The binder covers a patch of phosphoribosylanthranilate isomerase where helices and neighbouring loops present leucine and tryptophan side chains among charged groups, several of them arginines. It is a minibinder of 69 residues, and it meets this surface with its second and third helices.

Target sequence: MSLPILTMTGIDAKTDPKWIKLMLRKYILNSGYSGLEFAILRSPKVDQSPRYPTREVIKRLVSEAKAGDFAFHLCGRYARMVHSLEWAELCDIIDFSMVGRVQVNSTEADEKAILTLWRFSQHINKPVIMQWRADEFPLVPHSVHLLQDRSGGTGLAETRWAVPDQSTHRGRTYAPIGYAGGLGPANVAAALARIKPLSRGRRFWIDCESSLRTDDWFDQAKAEAMAEAVHTALADEFQEIRT

Starting binder: HMTEEELEKLNLDQQLEALKAIRQEIKDNGQSEERDAYEDRALNVAFKRLKKDKEERDSEDGESSSSSD

Backbone model:
Amino acid sequence: MSLPILTMTGIDAKTDPKWIKLMLRKYILNSGYSGLEFAILRSPKVDQSPRYPTREVIKRLVSEAKAGDFAFHLCGRYARMVHSLEWAELCDIIDFSMVGRVQVNSTEADEKAILTLWRFSQHINKPVIMQWRADEFPLVPHSVHLLQDRSGGTGLAETRWAVPDQSTHRGRTYAPIGYAGGLGPANVAAALARIKPLSRGRRFWIDCESSLRTDDWFDQAKAEAMAEAVHTALADEFQEIRT
Amino acid sequence: HMTEEELEKLNLDQQLEALKAIRQEIKDNGQSEERDAYEDRALNVAFKRLKKDKEERDSEDGESSSSSD
Repeated sequence: MSLPILTMTGIDAKTDPKWIKLMLRKYILNSGYSGLEFAILRSPKVDQSPRYPTREVIKRLVSEAKAGDFAFHLCGRYARMVHSLEWAELCDIIDFSMVGRVQVNSTEADEKAILTLWRFSQHINKPVIMQWRADEFPLVPHSVHLLQDRSGGTGLAETRWAVPDQSTHRGRTYAPIGYAGGLGPANVAAALARIKPLSRGRRFWIDCESSLRTDDWFDQAKAEAMAEAVHTALADEFQEIRT
Repeated sequence: HMTEEELEKLNLDQQLEALKAIRQEIKDNGQSEERDAYEDRALNVAFKRLKKDKEERDSEDGESSSSSD
């Protein structure tokens, strides 16, 4: 199993690749895989804000670790190109071999979107993360991972968590389910106390972005605080006895 | 379960509903080789139609006036 427990989104030009390596090693699961994933935002607005690093910065960011430790989060036109089937052009722009998962940030959430993302995942040979805003998750193919994103930071307390039955798509292992929405070091322990019982027997991750920024740059100290809070809240998941 | 020919006669919306229906059937009744094969058939037919519809729209537009925002 190579999937994360915590995705920290928005590493950029101020993020030190050696720090990334140290963090990935500090939070290794008993399986030998890291419990952390670092996501890189991708948009045609390259270098117009800290959030959208250049290709050269991206090469540096991933240089000290494995592709499976990273994700691309496609924004704007790049996300729309997935749904408009402009995949050859998109693959000329973005090297998807650099990462382990690809999130498509789009409002498309119907059966057509699921079909499209399923086929896109086959085209790039990577799992694809689909954003979902409703309380109940749809049935999806195993290569489509669902991220429930509630605004306001307190959405976890107000949301009924449904876990899709991913085993119906050729596997007996449930696809991971992700949760996002205003999560940060100050609230994640309470959120995880609610999520963990609901996800028993199923894999999940959490995602944070805005709480990890200072002056719109990725803030390594805030990310360290977040990782430590998650590790403390889920210590049993990180300290399983190896056989 | 519909044959490939029967599925191809449906429009895209109807094909997507057939996909949704087989996924619900699998959830309600369990996975089987027959249900998996039908889901594959329905998926392939629907995606083929999705590609065809996009190609026709792009040919008719010529300038992609509906393609970028």

Every structure and every change in binding described here is computed from modelled interfaces, not measured. Each step makes several swaps in the baseline, the best design so far.

## Step 1: Positions 23, 27, 31 and 50

With the binder swaps R23S, K27I, Q31Y and L50G, predicted binding is much weaker. In the baseline, binder R23 forms a salt bridge with target E111, while K27 and L50 rest against target L139 and K112. The variant cannot be placed reliably, possibly because serine and glycine remove both charge and packing surface.

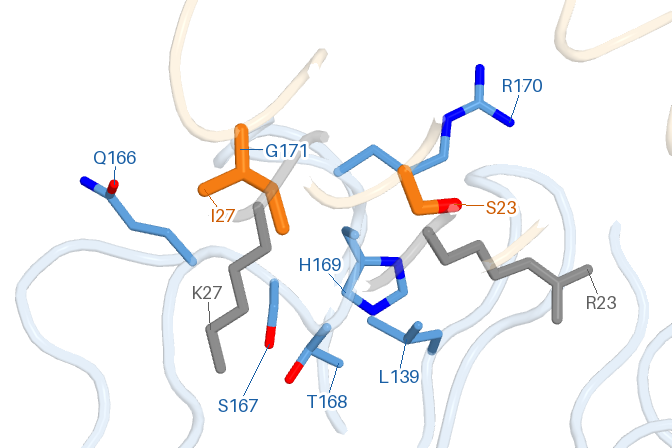
R23S and K27I near target L139 and the Q166 to G171 stretch, with old side chains gray, new ones orange and target residues blue. These views use one predicted model apiece and draw its polar contacts as dashes; the text goes by what most predictions agree on, which may be fewer bonds.

## Step 2: Positions 31, 36 and 44

Q31V, D36E and N44E make predicted binding stronger. Binder V31 packs against target R170, which the glutamine only grazes. E36 stays against R170 but moves its salt bridge to target R172, plausibly through its longer reach. Binder position 44 trades a hydrogen bond with target R119 for a faint contact with W118. No swap can be credited alone, and all three enter the baseline.

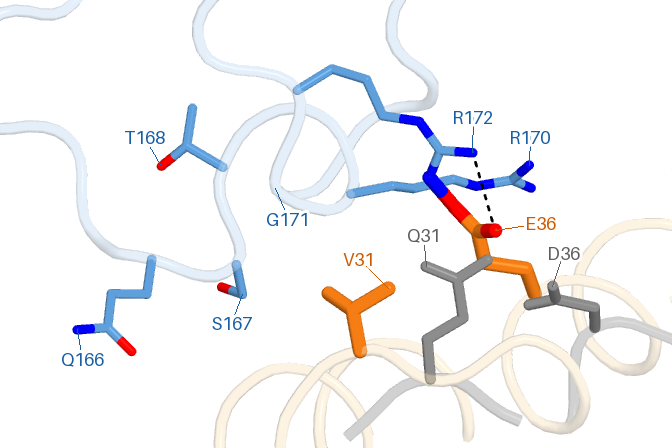
Q31V and D36E beside target R170, G171 and R172.

## Step 3: Positions 43, 47 and 50

The variant with L43S, F47P and L50M scores far below the baseline. The original residues form a hydrophobic stripe: L43 meets target L115 and W118, F47 meets L85, W87, L115 and R119, and L50 meets L85 and K112. No dependable complex emerges. Serine probably thins this stripe, and proline may distort the helix in the middle of it.

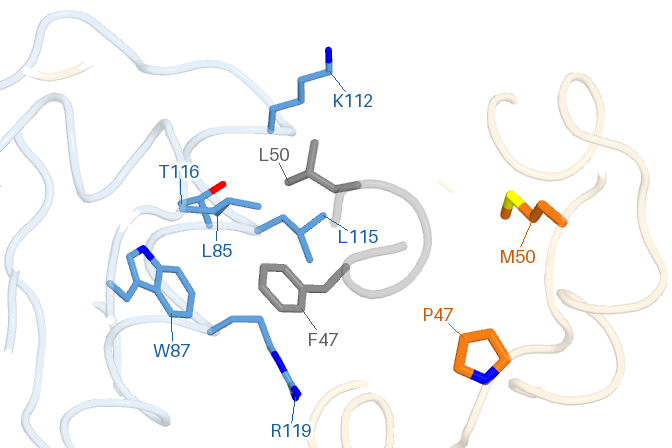
L50M and F47P overlaid on the baseline pose, near target L85, W87 and L115.

## Step 4: Positions 16, 23 and 43

L16W, R23Y and L43V give a much poorer predicted binder. Baseline L16 lies against target E111 and K112, and R23 pairs with E111 while touching L139. The new contacts are uncertain, but tyrosine cannot supply that charge pair, and valine may be too short for target W118.

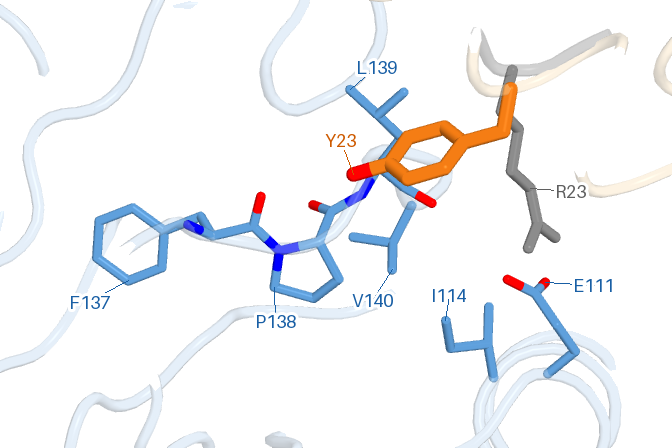
R23Y superimposed on the baseline pose, with target E111, I114 and L139.

## Step 5: Positions 16, 40, 43 and 69

Together, L16P, D40S, L43R and D69Y are predicted to destabilize the complex greatly. The binder loses the acid at 40 that pairs with target R170, and gains a charge where leucine meets target L115 and W118. Proline may also disturb helix 2, whereas D69 has no lasting contact to lose. Without a trustworthy placement, the cause stays open.

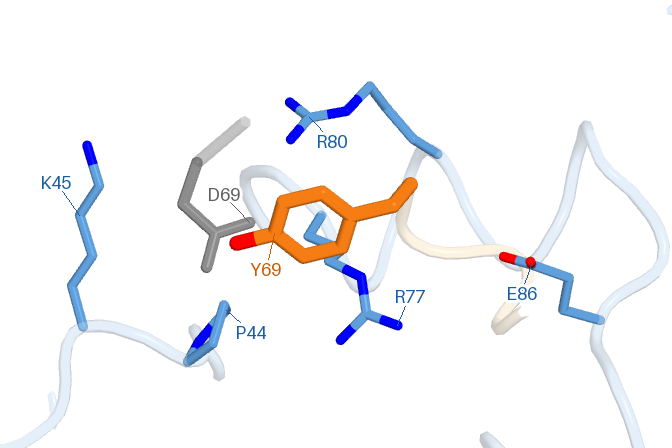
D69Y laid onto the baseline pose, with target K45, R77 and R80.

## Step 6: Positions 23, 31, 36 and 69

Predicted binding is far weaker with R23V, V31H, E36D and D69W. The binder shifts: V23 touches target W118 and L139 without the bridge to E111, H31 moves from target R170 to H169, and neither D36 nor W69 holds a steady contact. Binder K20 now pairs with E111 and L19 reaches W118, but L16 and K27 lose their packing. The new contacts apparently fail to compensate.

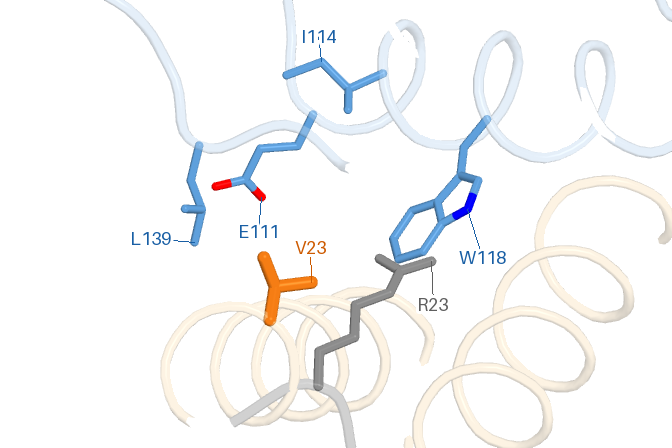
R23V among target E111, W118 and L139.

## Step 7: Positions 12, 23, 36 and 43

With L12I, R23K, E36R and L43I, the design scores far below the baseline, and its position on the target is unresolved. Three swaps are conservative, but E36R puts a positive charge where the binder meets target R170 and R172. Repulsion is a reasonable suspect, although altered shapes beside target E111 and W118 could also matter.

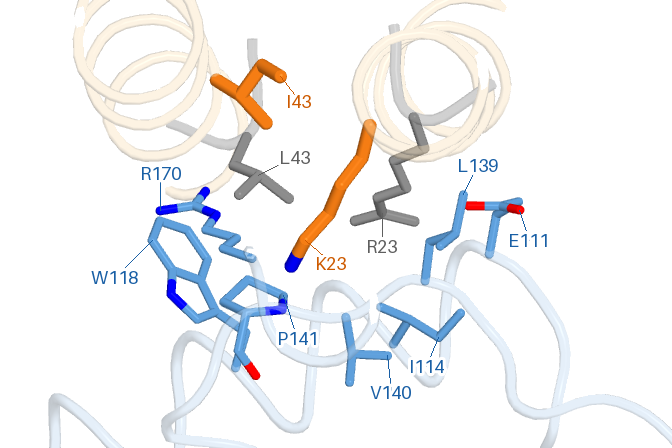
R23K and L43I overlaid on the baseline pose, near target E111, W118 and L139.

## Step 8: Positions 23, 26, 43 and 47

R23L, I26L, L43R and F47L weaken predicted binding sharply. Binder I26 only brushes target S167, so the other swaps are likelier causes: leucine cannot pair with target E111, arginine brings charge to L115 and W118, and a smaller side chain replaces the ring beside W87. No reliable arrangement is available to confirm this.

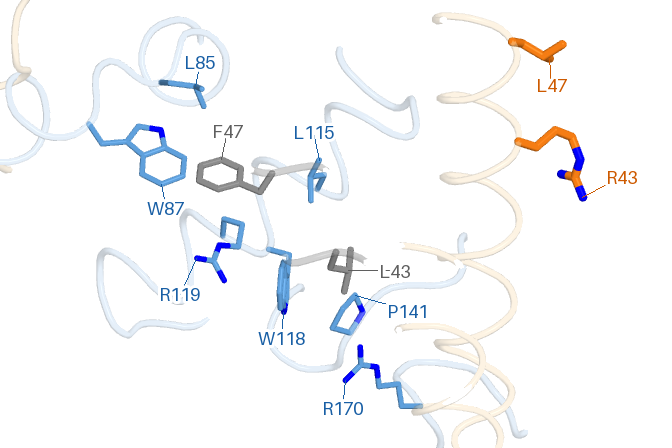
F47L and L43R placed on the baseline pose, with target W87, L115, W118 and R119.

## Step 9: Positions 43, 44, 46 and 69

A much poorer predicted binder results from L43V, E44R, A46P and D69A. In the baseline, L43 and A46 both touch target L115, and E44 skims W118. The variant finds no convincing fit. Proline may bend this contacting stretch of helix, and arginine may be unwelcome near target R119.

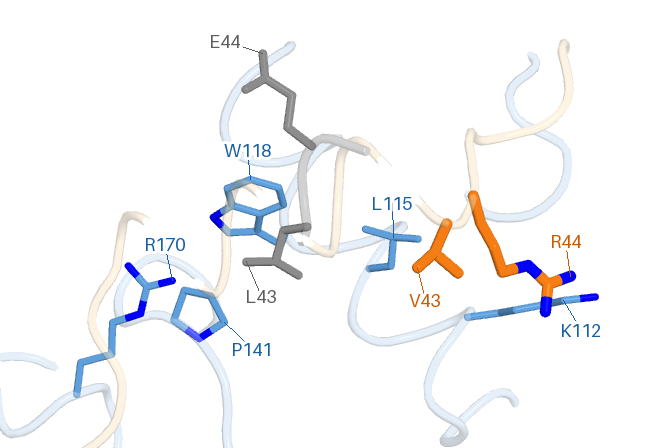
L43V and E44R superimposed on the baseline pose, near target L115 and W118.

## Step 10: Positions 20, 26 and 36

K20D, I26E and E36S are predicted to destabilize the complex severely. Binder K20 lies against target E111, so D20 brings like charges together. S36 loses the bridge to target R172, and E26 makes only glancing contact with R170. The binder also shifts, separating its K27 from target L139 and D165. Poorer charge matching is the likely explanation.

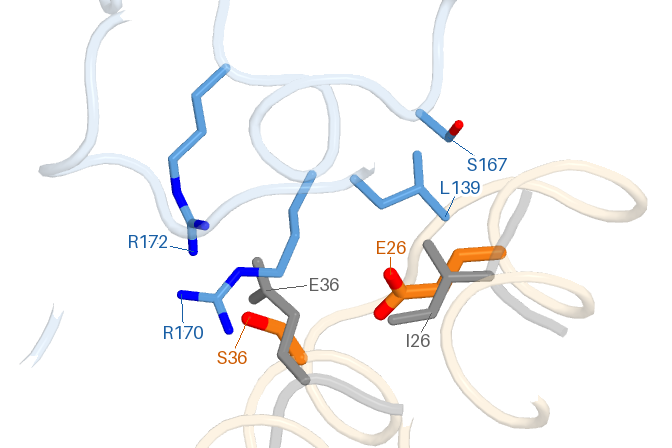
E36S and I26E with target S167, R170 and R172.

## Step 11: Positions 16, 36 and 43

The combination of L16Y, E36Q and L43Y scores below the baseline. Both tyrosines keep the leucines' partners, and Y43 adds target P141. Neutral Q36, however, loses the packing against target R170 and the salt bridge with R172. That loss may outweigh the added contact, though the tyrosines could carry their own cost.

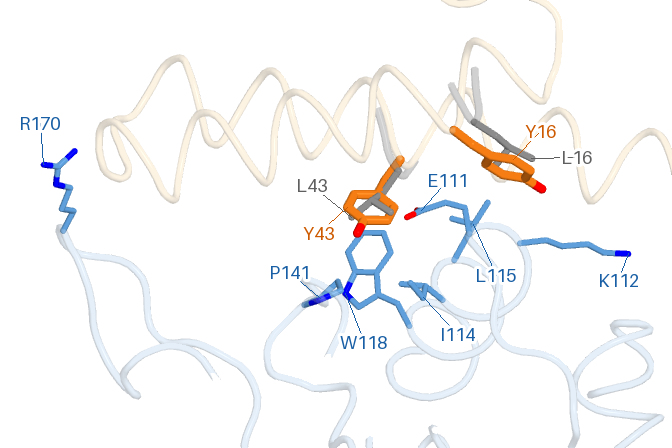
L43Y and L16Y against target E111, K112, L115, W118 and P141.

## Step 12: Positions 23, 40, 51 and 54

After R23E, D40W, K51E and K54R, predicted binding is much weaker. Binder K51 and K54 sit by target L85, while R23 and D40 form salt bridges with target E111 and R170. The variant's contacts cannot be assigned, but neither bridge is chemically possible any more, and E23 may repel E111.

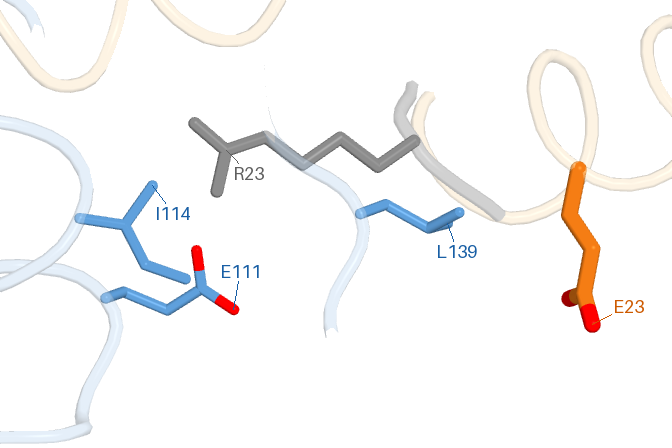
R23E laid onto the baseline pose, beside target E111, I114 and L139.

## Step 13: Positions 40, 44 and 47

D40N, E44Q and F47T leave the design scoring far below the baseline, with no well-defined complex. The amides remove negative charge, including the binder's bridge from 40 to target R170. Threonine is probably also too small to span target L85, W87, L115 and R119 as phenylalanine does.

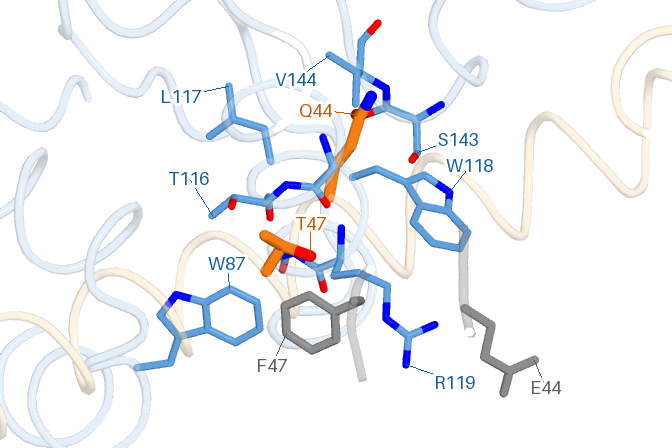
F47T and E44Q overlaid on the baseline pose, near target W87, W118 and R119.

## Step 14: Positions 39, 40, 47 and 50

Introducing E39I, D40G, F47Y and L50Y yields a far poorer predicted binder. Both original acids pair with target R170, and neither replacement can. The tyrosines may also crowd the surface around target L85, where F47 and L50 sit, but the modelled placement is too uncertain to tell.

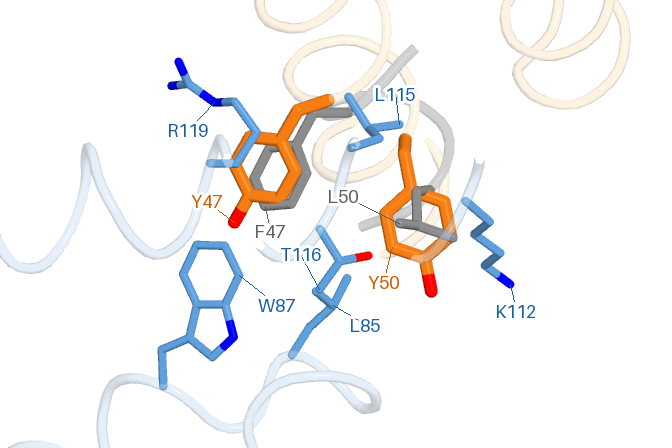
F47Y and L50Y with target L85, W87, K112 and L115.

## Step 15: Positions 43, 54 and 69

L43W, K54W and D69Q make predicted binding much weaker. Binder W43 keeps target L115 and W118 and adds I114, W54 retains the lysine's contacts with target S84 and L85, and position 69 stays unengaged. These contacts do not explain the drop.

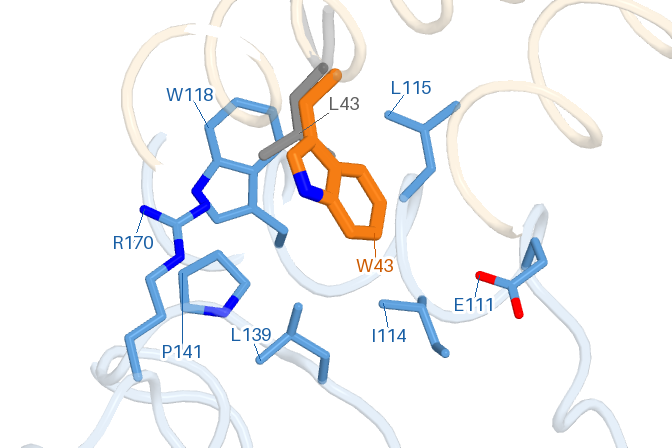
L43W beside target I114, L115 and W118.

## Step 16: Positions 1, 32, 48 and 59

H1M, S32T, K48P and S59A are predicted to stabilize the complex. None of these positions contacts the target consistently, before or after. Elsewhere, binder E39 gains packing against target R170, and E44 against W118. The effect may be an indirect adjustment of helix 3, although proline usually disrupts helices and the responsible swap is unknown. All four join the baseline.

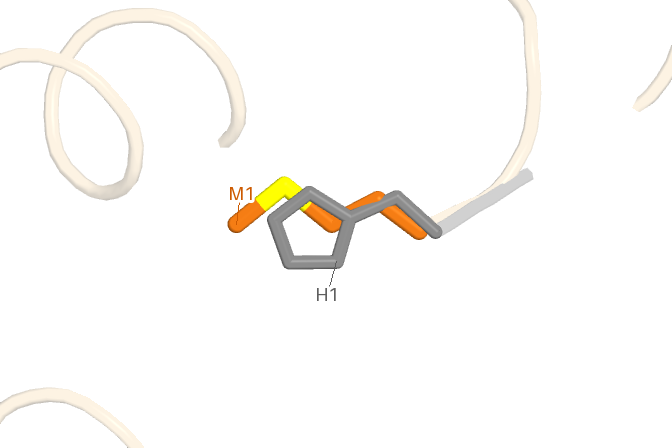
H1M, with no target residue near enough to be drawn.

## Step 17: Positions 23, 36, 43 and 46

With R23F, E36D, L43D and A46I, the variant scores far below the new baseline and has no reliable placement. Phenylalanine cannot bridge to target E111, and D43 puts charge where leucine covers target W118. The shorter acid at 36 may miss target R172, and isoleucine may crowd L115.

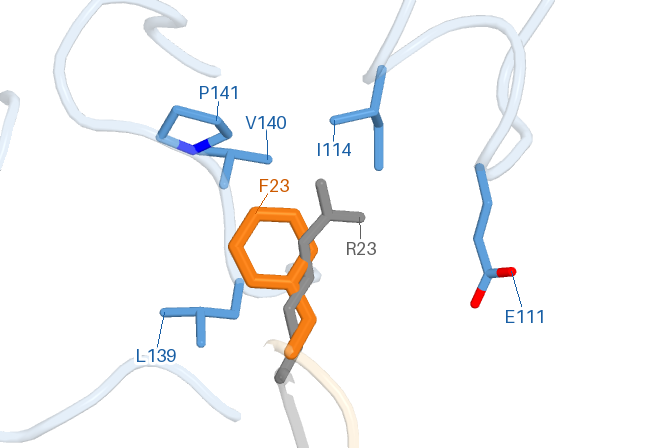
R23F near target E111, I114 and L139.

## What the target wants

The best design is the one from step 16. It carries H1M, Q31V, S32T, D36E, N44E, K48P and S59A, has a confidently modelled interface, and is a better predicted binder than the start.

Final binder: MMTEEELEKLNLDQQLEALKAIRQEIKDNGVTEEREAYEDRALEVAFPRLKKDKEERDAEDGESSSSSD

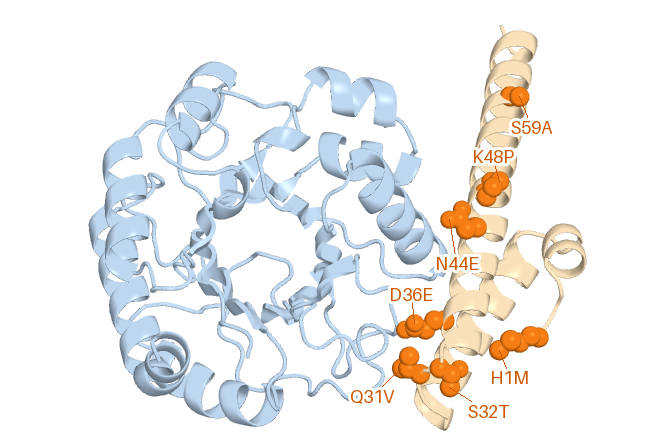
The whole final complex, with the target pale blue, the binder pale orange and side chains that differ from the start as orange spheres.

The predictions favor a hydrophobic centre with matched charges around it, though grouped swaps make each positional preference an inference. On binder helix 3, L43, A46, F47 and L50 cover target L85, W87, L115 and W118, with K51 and K54 also resting on L85. Leucine at 43 and phenylalanine at 47 look worth keeping, since every variant that replaces either scores lower.

The target's arginines call for acids: binder E39 and D40 for R170, E36 for R172, and E44 for R119, with a small hydrophobic V31 against R170. Helix 2 supplies the opposite charge, pairing R23 with target E111 and K27 with D165, while binder L16 and K20 pack against E111.

The predictions disfavor removing or reversing these paired charges, placing an acid beside target E111, and putting small polar, charged or bulkier side chains in the hydrophobic centre. Proline is tolerated at 48, which has no steady target contact, but is best avoided at the contacting positions 16, 46 and 47.